Side-chain substitutions in a minibinder for a PAZ domain-containing protein

The target was a PAZ domain-containing protein from Caenorhabditis.

Target sequence: MSLRDHLRLYHGNWMRKTDELNNLFYSRPPVTFTVYPEEEEVTGRPGILEEYIWNVRTKDPETGEMIRLTEYFRVKYGYKIKHNDEFPIFLDDNTSVLYPPEVLYVHDLGPHDHEFPNPFTIVV

Starting binder sequence: RSPRPSEAARRRAAILVIWLLRKARRQGNEEAARELIEFLAQNAGASPSQIFRLVYRFRLELESQ

Modelled complex:
């Protein structure tokens, strides 16, 4: 399940309550994600940056340059971001490296074949 | 009267600002540090989301050099 799927399933109109969700995420332990399509693992407390994905830049780790997030995924992975009218995610304090929620897959031993407990929900 | 803001999100925003300020000073960029402080003083009512956007934009400028 991607972070985007989780946000939609458990939090509904999540882009209208970013402060509430950032409060929830910062009050919980760090989460490990698999970043699709490369399947790289990253760990941190997610934070929602209230800017549209089509209007943000991320740091290219190979060049150090700030590149448009949509261009980064298109050029590096041949991946077209499906929901560029949503907000990107940063981990911990690193707002220079951004992720679309649709590419972050919860890695930890949450429900792979049952739904609960999920590390992002406080409802059991 | 104003609603009570989220405490944890506001605390996190403040921590990020402090961390960014220390980073700017460690790099010797005292003008950036001063600009950040002045902006926050002028925007004392800013929401956590507004502060996160500020941190993003400010860090974008610092790291694009």
């Amino acid at each position: 399940m991607s972070l985007r799927d989780h946000l939609r399933l458990y939090h509904g109109n999540w882009m209208r309550k970013t402060d509430e969700l950032n409060n929830l995420f910062y009050s919980r332990p760090p989460v490990t994600f698999t970043v699709y399509p490369e399947e790289e693992e990253v760990t941190g407390r997610p934070g929602i940056l209230e800017e549209y994905i089509w209007n943000v830049r991320t740091k290219d780790p190979e060049t150090g340059e700030m590149i448009r997030l949509t261009e980064y995924f298109r050029v590096k992975y041949g991946y077209k971001i499906k929901h560029n009218d949503e907000f990107p995610i940063f981990l911990d304090d690193n707002t220079s490296v951004l992720y679309p929620p649709e590419v972050l897959y919860v890695h930890d031993l949450g429900p792979h074949d049952h739904e609960f407990p999920n590390p992002f929900t406080i409802v059991v | 009267r104003s609603p009570r803001p989220s405490e944890a999100a506001r605390r996190r925003a403040a921590i990020l600002v402090i961390w960014l300020l220390r980073k700017a000073r460690r790099q010797g960029n005292e003008e950036a540090a001063r600009e950040l402080i002045e902006f926050l003083a002028q925007n004392a009512g800013a929401s956590p989301s507004q502060i996160f956007r500020l941190v993003y934009r400010f860090r974008l400028e610092l790291e694009s050099q």

All structures and binding effects described here were computed, not measured.

With Trp19→Arg engineered into the binder, the target was predicted to find it an essentially unchanged partner. The parent, meaning the best design so far, had no reliably modelled position on the target. In the mutant, Arg19 on helix 1 formed a salt bridge with target Asp93, but this brought no clear advantage, and the starting design remained the parent.

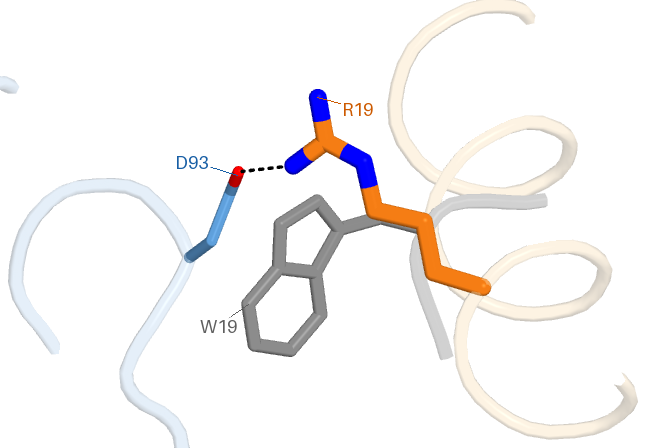
Binder Trp19→Arg beside target Asp93, with the old side chain in gray, the new one in orange and target residues in blue. Each close-up shows one of several predicted models, with close polar atoms joined by dashes; the text follows the consensus of the predictions, so the two can differ.

The predicted consequence of Leu16→Lys + Arg57→Lys was weakened binding. The pair put a charge in place of a hydrophobic side chain on helix 1 and exchanged one basic residue for another on helix 3. Neither design docked convincingly, so contacts could not explain the loss.

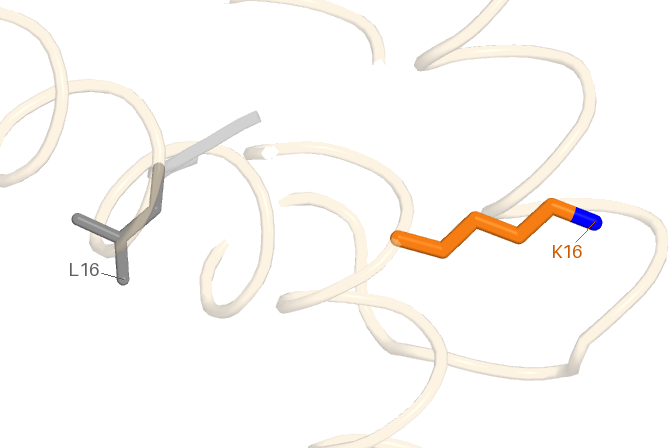
Binder Leu16→Lys, with the parent superimposed on the mutant's pose and no target residue near enough to draw.

The Arg53→Glu mutant seemed, in the model, to bind less strongly than the parent. Reversing this charge on helix 3 may have been unfavorable against a target rich in acidic residues, although the binder's placement remained uncertain.

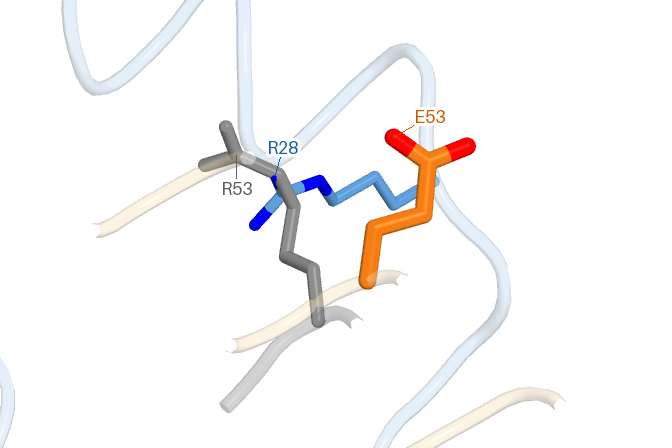
Binder Arg53→Glu and target Arg28, with the parent superimposed on the mutant's pose.

When Arg12→Pro + Arg59→Tyr was evaluated, computed binding was weaker than the parent's. Proline lacks the amide hydrogen that helical hydrogen bonding needs and may have disturbed helix 1, but its effect could not be separated from that of the tyrosine on helix 3.

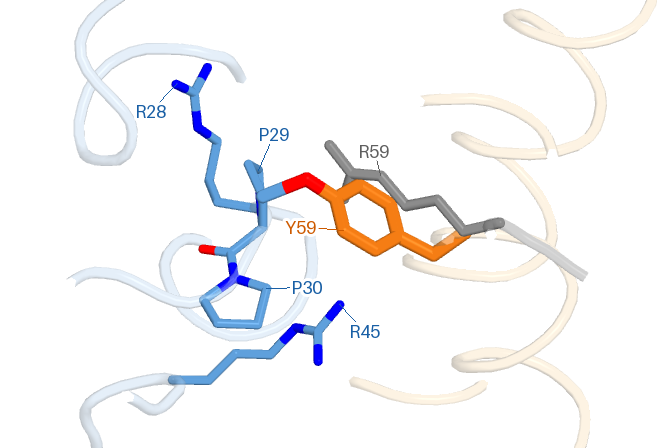
Binder Arg59→Tyr and target Arg28, Pro29, Pro30 and Arg45, with the parent superimposed on the mutant's pose.

With Tyr56→His + Arg59→Ala built in, the binder was expected to be a looser partner for the target. Both substitutions shrank side chains on helix 3, perhaps leaving less surface to bury, but there were no dependable contacts to compare.

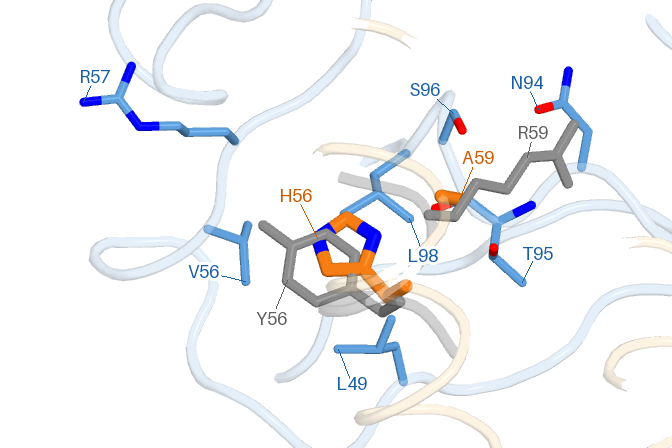
Binder Tyr56→His + Arg59→Ala among target Leu49, Val56, Arg57, Thr95 and Leu98.

The modelled consequence of Trp19→Arg + Arg59→Gln was roughly preserved binding. Helix 1 gained a positive charge and helix 3 lost one, yet the complex stayed poorly defined, and neither substitution was kept.

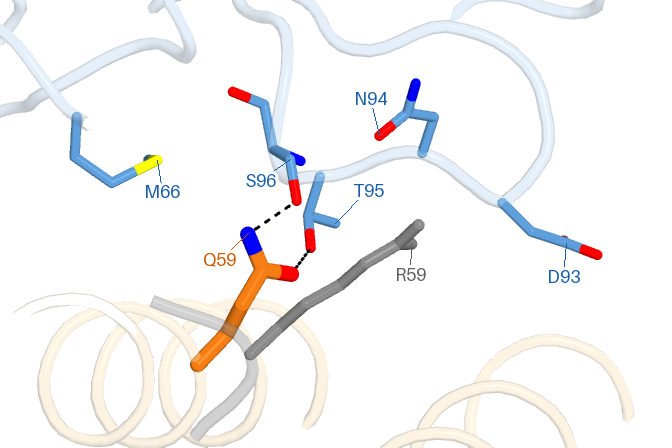
Binder Arg59→Gln near target Met66, Asp93, Asn94, Thr95 and Ser96.

It appeared from the prediction that Leu16→Lys alone made the binder hold the target less strongly than the parent did. This substitution was thus unfavorable even without Arg57→Lys. No settled interface showed why, but a preference for a nonpolar side chain at position 16 would fit both mutants.

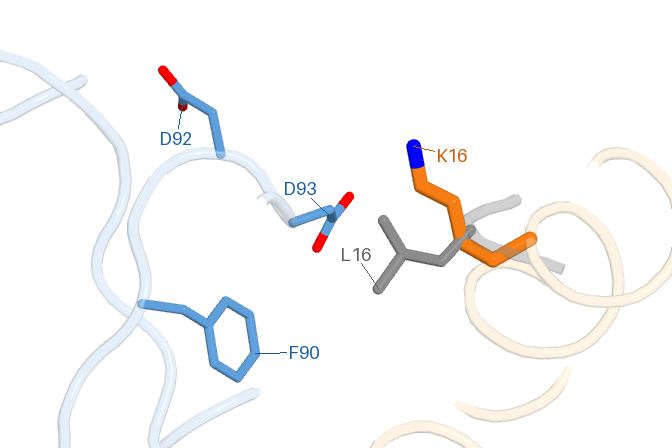
Binder Leu16→Lys near target Phe90, Asp92 and Asp93.

Arg53→His was evaluated next, and this mutant was predicted to bind more weakly than the parent. Its placement was again unresolved. Since glutamate and the largely neutral histidine both fell short, the positive charge or reach of arginine probably mattered here.

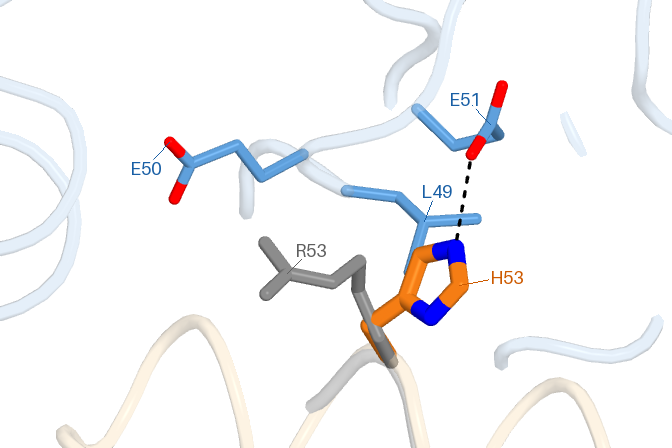
Binder Arg53→His near target Leu49, Glu50 and Glu51.

Once Leu54→Val + Glu61→Ile was introduced, the target was predicted to find the binder a tighter partner. The binder now took up a defined position, although neither new helix 3 residue made steady contact with the target. The benefit may have been indirect, through the binder's own packing or the removal of a negative charge, and could not be assigned to either substitution. This mutant became the parent.

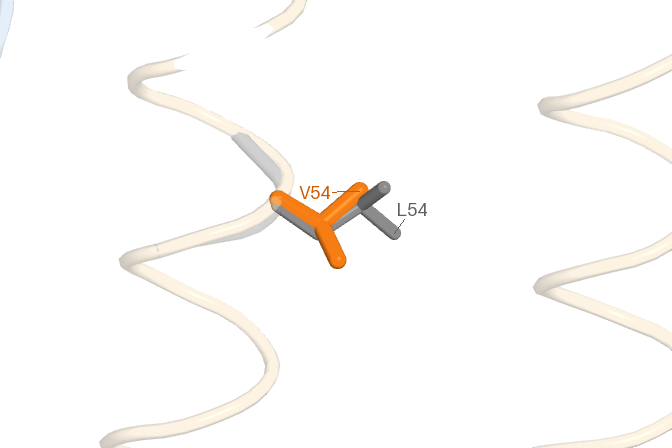
Binder Leu54→Val, with no target residue near enough to draw.

The computed consequence of Ser49→Arg was greatly weakened binding. In the parent, Ser49 sat near the start of helix 3 and hydrogen-bonded to target Asp19 through both backbone and side chain, while also bonding to and resting against target Glu50. The mutant lost its defined position. Arginine might look well matched to two acidic neighbors, but the site apparently needed a small hydrogen-bonding group more than a complementary charge.

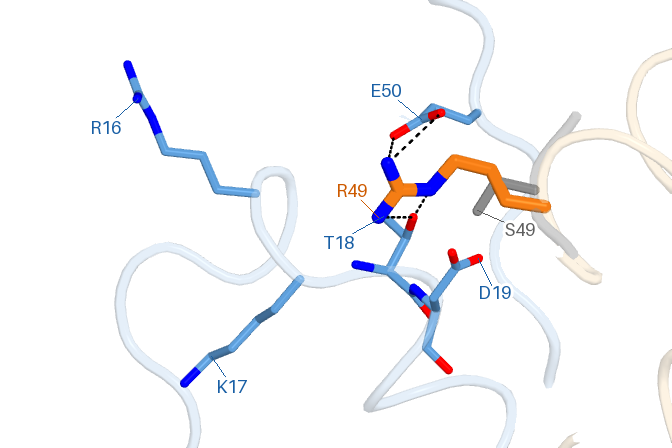
Binder Ser49→Arg near target Arg16, Lys17, Thr18, Asp19 and Glu50.

The Phe52→Pro + Arg59→Val mutant seemed by computation to bind far less strongly than the parent. Binder Phe52 had lain against target Phe90 and Asp93, while binder Arg59 had hydrogen-bonded to target Asn94 and the Asp93 backbone. No reliable docking survived. Loss of the aromatic ring, a proline within helix 3 and valine's lack of a polar side chain could all have contributed.

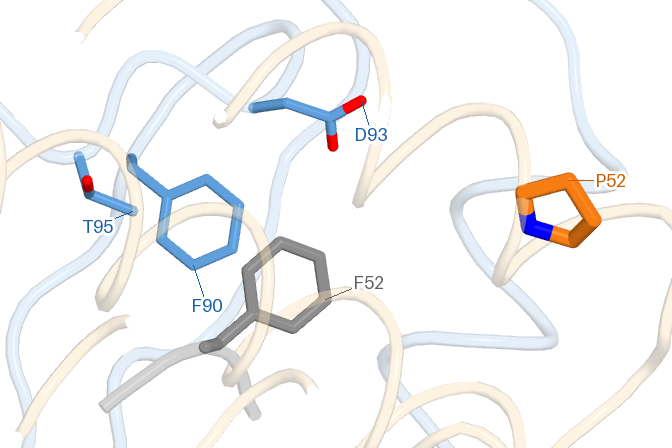
Binder Phe52→Pro and target Phe90, Asp93 and Thr95, with the mutant superimposed on the parent's pose.

On evaluation, Phe52→Tyr + Val55→Leu gave much weaker predicted binding than the parent. In the parent, the Phe52 ring met target Phe90 and Asp93, and Val55 only grazed target Thr95, whereas the mutant could not be placed with confidence. Both substitutions were conservative but added bulk, suggesting that this face of helix 3 had little spare room or could not bury a hydroxyl.

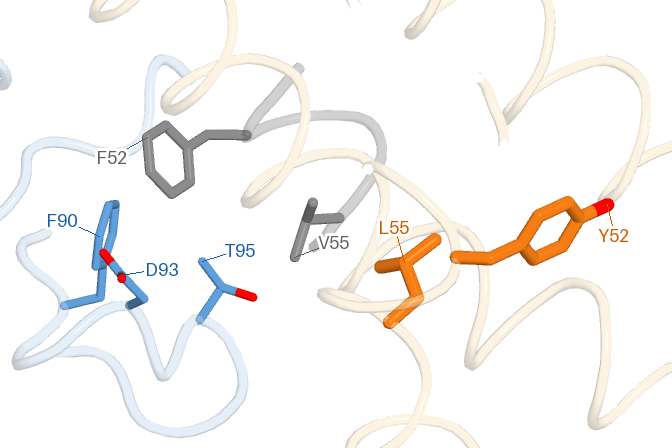
Binder Phe52→Tyr + Val55→Leu and target Phe90, Asp93 and Thr95, overlaid on the parent's pose.

With Pro5→Thr + Arg12→Ala engineered into helix 1, the target was expected to find the binder about as good a partner as before. Thr5 touched target Asn23 as proline had, and Ala12 stayed against target Tyr26 but lost arginine's salt bridge to target Asp93. Binder Phe52 also left Asp93, while it and binder Ala9 gained contact with target Asn22, and the backbone of binder Ser6 bonded to target Asn23. Gains and losses may have cancelled, and the parent was retained.

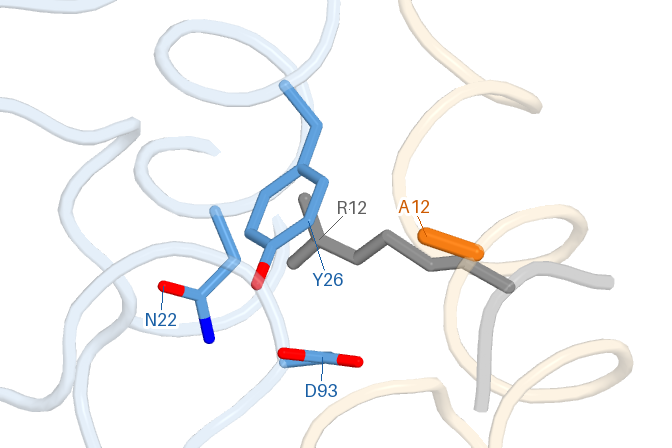
Binder Arg12→Ala near target Asn22, Tyr26 and Asp93.

The predicted result of Arg53→Gln + Tyr56→Phe was a large loss of binding. Binder Arg53 had lain along target Glu50 and Glu51, forming a salt bridge with the latter. Binder Tyr56 had nestled against target Leu49, Val56 and Leu98 and hydrogen-bonded to the backbone of target Arg57. The mutant had no well-defined docking, plausibly because it lacked the charge, the hydroxyl or both.

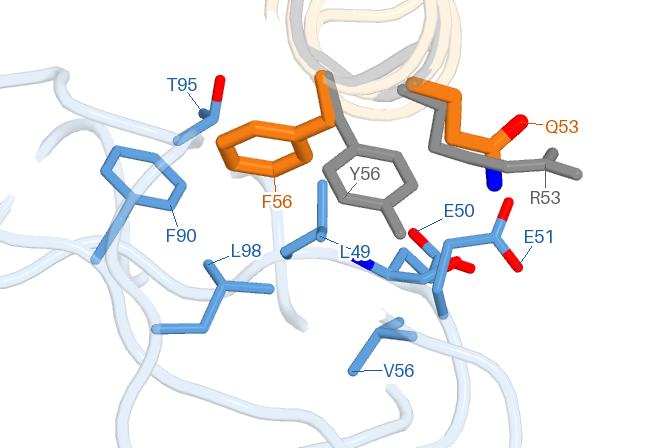
Binder Arg53→Gln + Tyr56→Phe and target Leu49, Glu50, Glu51, Val56 and Leu98, overlaid on the parent's pose.

In the model, the Ser49→Lys + Glu63→Lys mutant appeared to bind less strongly than the parent. Binder Ser49 had bonded to target Asp19 and Glu50, and Glu63, at the far end of helix 3, had made a salt bridge with target Lys59 and a hydrogen bond to target Ser96. The mutant's position was uncertain. Lysine may have been too long at position 49, like arginine, and repelled by target Lys59 at position 63.

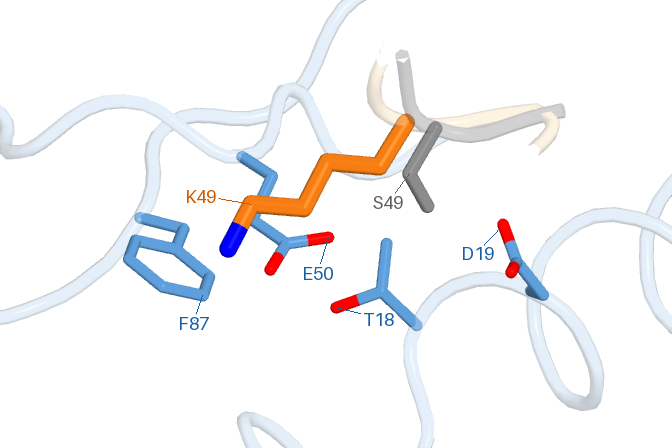
Binder Ser49→Lys and target Thr18, Asp19, Glu50 and Phe87, overlaid on the parent's pose.

Tyr56→Asn was evaluated alone, and the mutant was computed to bind far more weakly than the parent. It no longer settled on the target. Asparagine can form hydrogen bonds, but was probably too short and polar to cover target Leu49, Val56 and Leu98 while reaching the backbone of target Arg57, as tyrosine had done.

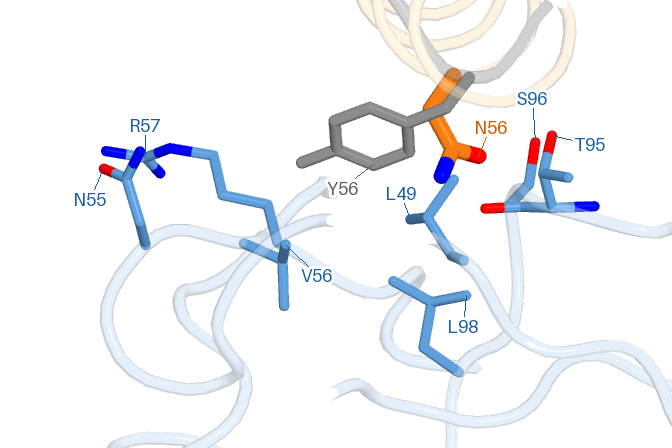
Binder Tyr56→Asn and target Leu49, Val56, Arg57 and Leu98, overlaid on the parent's pose.

With Arg59→Gln built into the binder, the target was predicted to find it a much tighter partner. Arginine had bonded to target Asn94 and the Asp93 backbone, whereas glutamine hydrogen-bonded to target Thr95 and fitted against Thr95 and Ser96. On helix 1, binder Arg12 and Leu16 both lost contact with target Asp93. Arg12 exchanged that salt bridge for a hydrogen bond to the backbone of target Tyr26 and contact with target Arg45, despite their like charges.

The shorter, neutral amide may have let helix 3 sit more snugly against this target loop. The same substitution had brought no gain alongside Trp19→Arg in the starting design, so its value apparently depended on the surrounding sequence. This mutant became the parent.

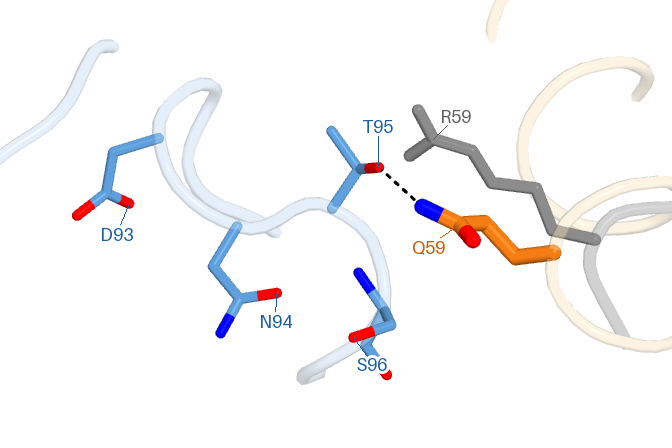
Binder Arg59→Gln beside target Asp93, Asn94, Thr95 and Ser96.

The modelled consequence of Arg1→Leu + Pro48→Thr was strengthened binding. Position 1, in the binder's terminal loop, made no lasting target contact before or after. At the start of helix 3, Pro48 had simply rested on target Asn23. Thr48 hydrogen-bonded to that residue, touched target Asn22 and bonded through its backbone to target Asp19, with which binder Ser49 also gained backbone hydrogen bonding. Replacing proline frees an amide hydrogen, a likely source of the gain, although neither substitution was tested alone. Both were kept.

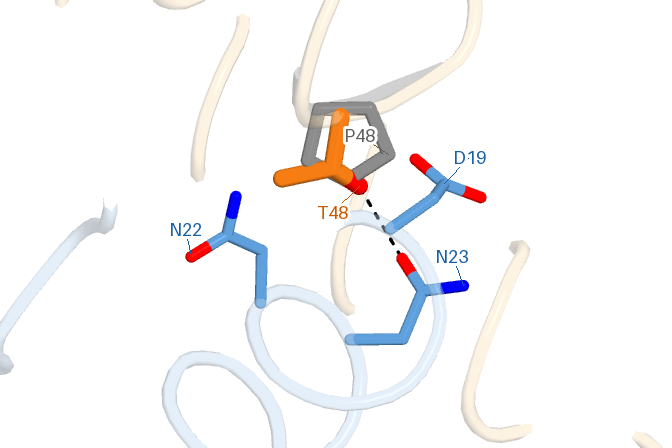
Binder Pro48→Thr beside target Asp19, Asn22 and Asn23.

The best design therefore carried Arg1→Leu + Pro48→Thr + Leu54→Val + Arg59→Gln + Glu61→Ile. It had a confidently modelled interface and was predicted to bind far better than the starting design.

Final binder sequence: LSPRPSEAARRRAAILVIWLLRKARRQGNEEAARELIEFLAQNAGASTSQIFRVVYRFQLILESQ

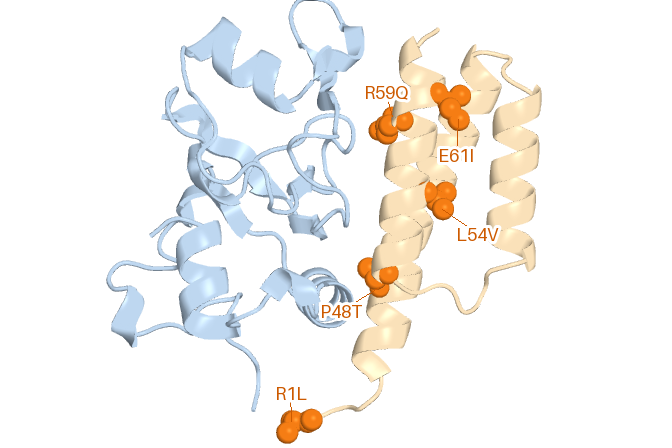
The whole final complex, with the target in pale blue, the binder in pale orange and side chains that differ from the start as orange spheres.

Overall, the predictions favored an interface carried by binder helix 3. Around its start, the small polar Ser47, Thr48 and Ser49 hydrogen-bonded to the patch formed by target Asp19, Asn22 and Asn23. Its middle called for aromatic residues, with Phe52 against target Tyr26 and Phe90, and Tyr56 against target Leu49, Val56 and Leu98. Further along, neutral Gln59 suited target Thr95, and Leu60 lay against target Arg57 and Met66. Complementary charges flanked these contacts, binder Arg53 pairing with target Glu50 and binder Glu63 with target Lys59. Helix 1 covered target Tyr26 with Ala9, Arg12, Ala13 and the hydrophobic Leu16, while the binder's Val54 and Ile61, taken together, helped without steady contact.

The predictions disfavored long basic side chains at binder position 49, lysine at 16, loss of the positive charge at 53 and replacement of Tyr56. On the evidence of paired substitutions only, they also argued against proline inside the helices and added bulk at positions 52 and 55.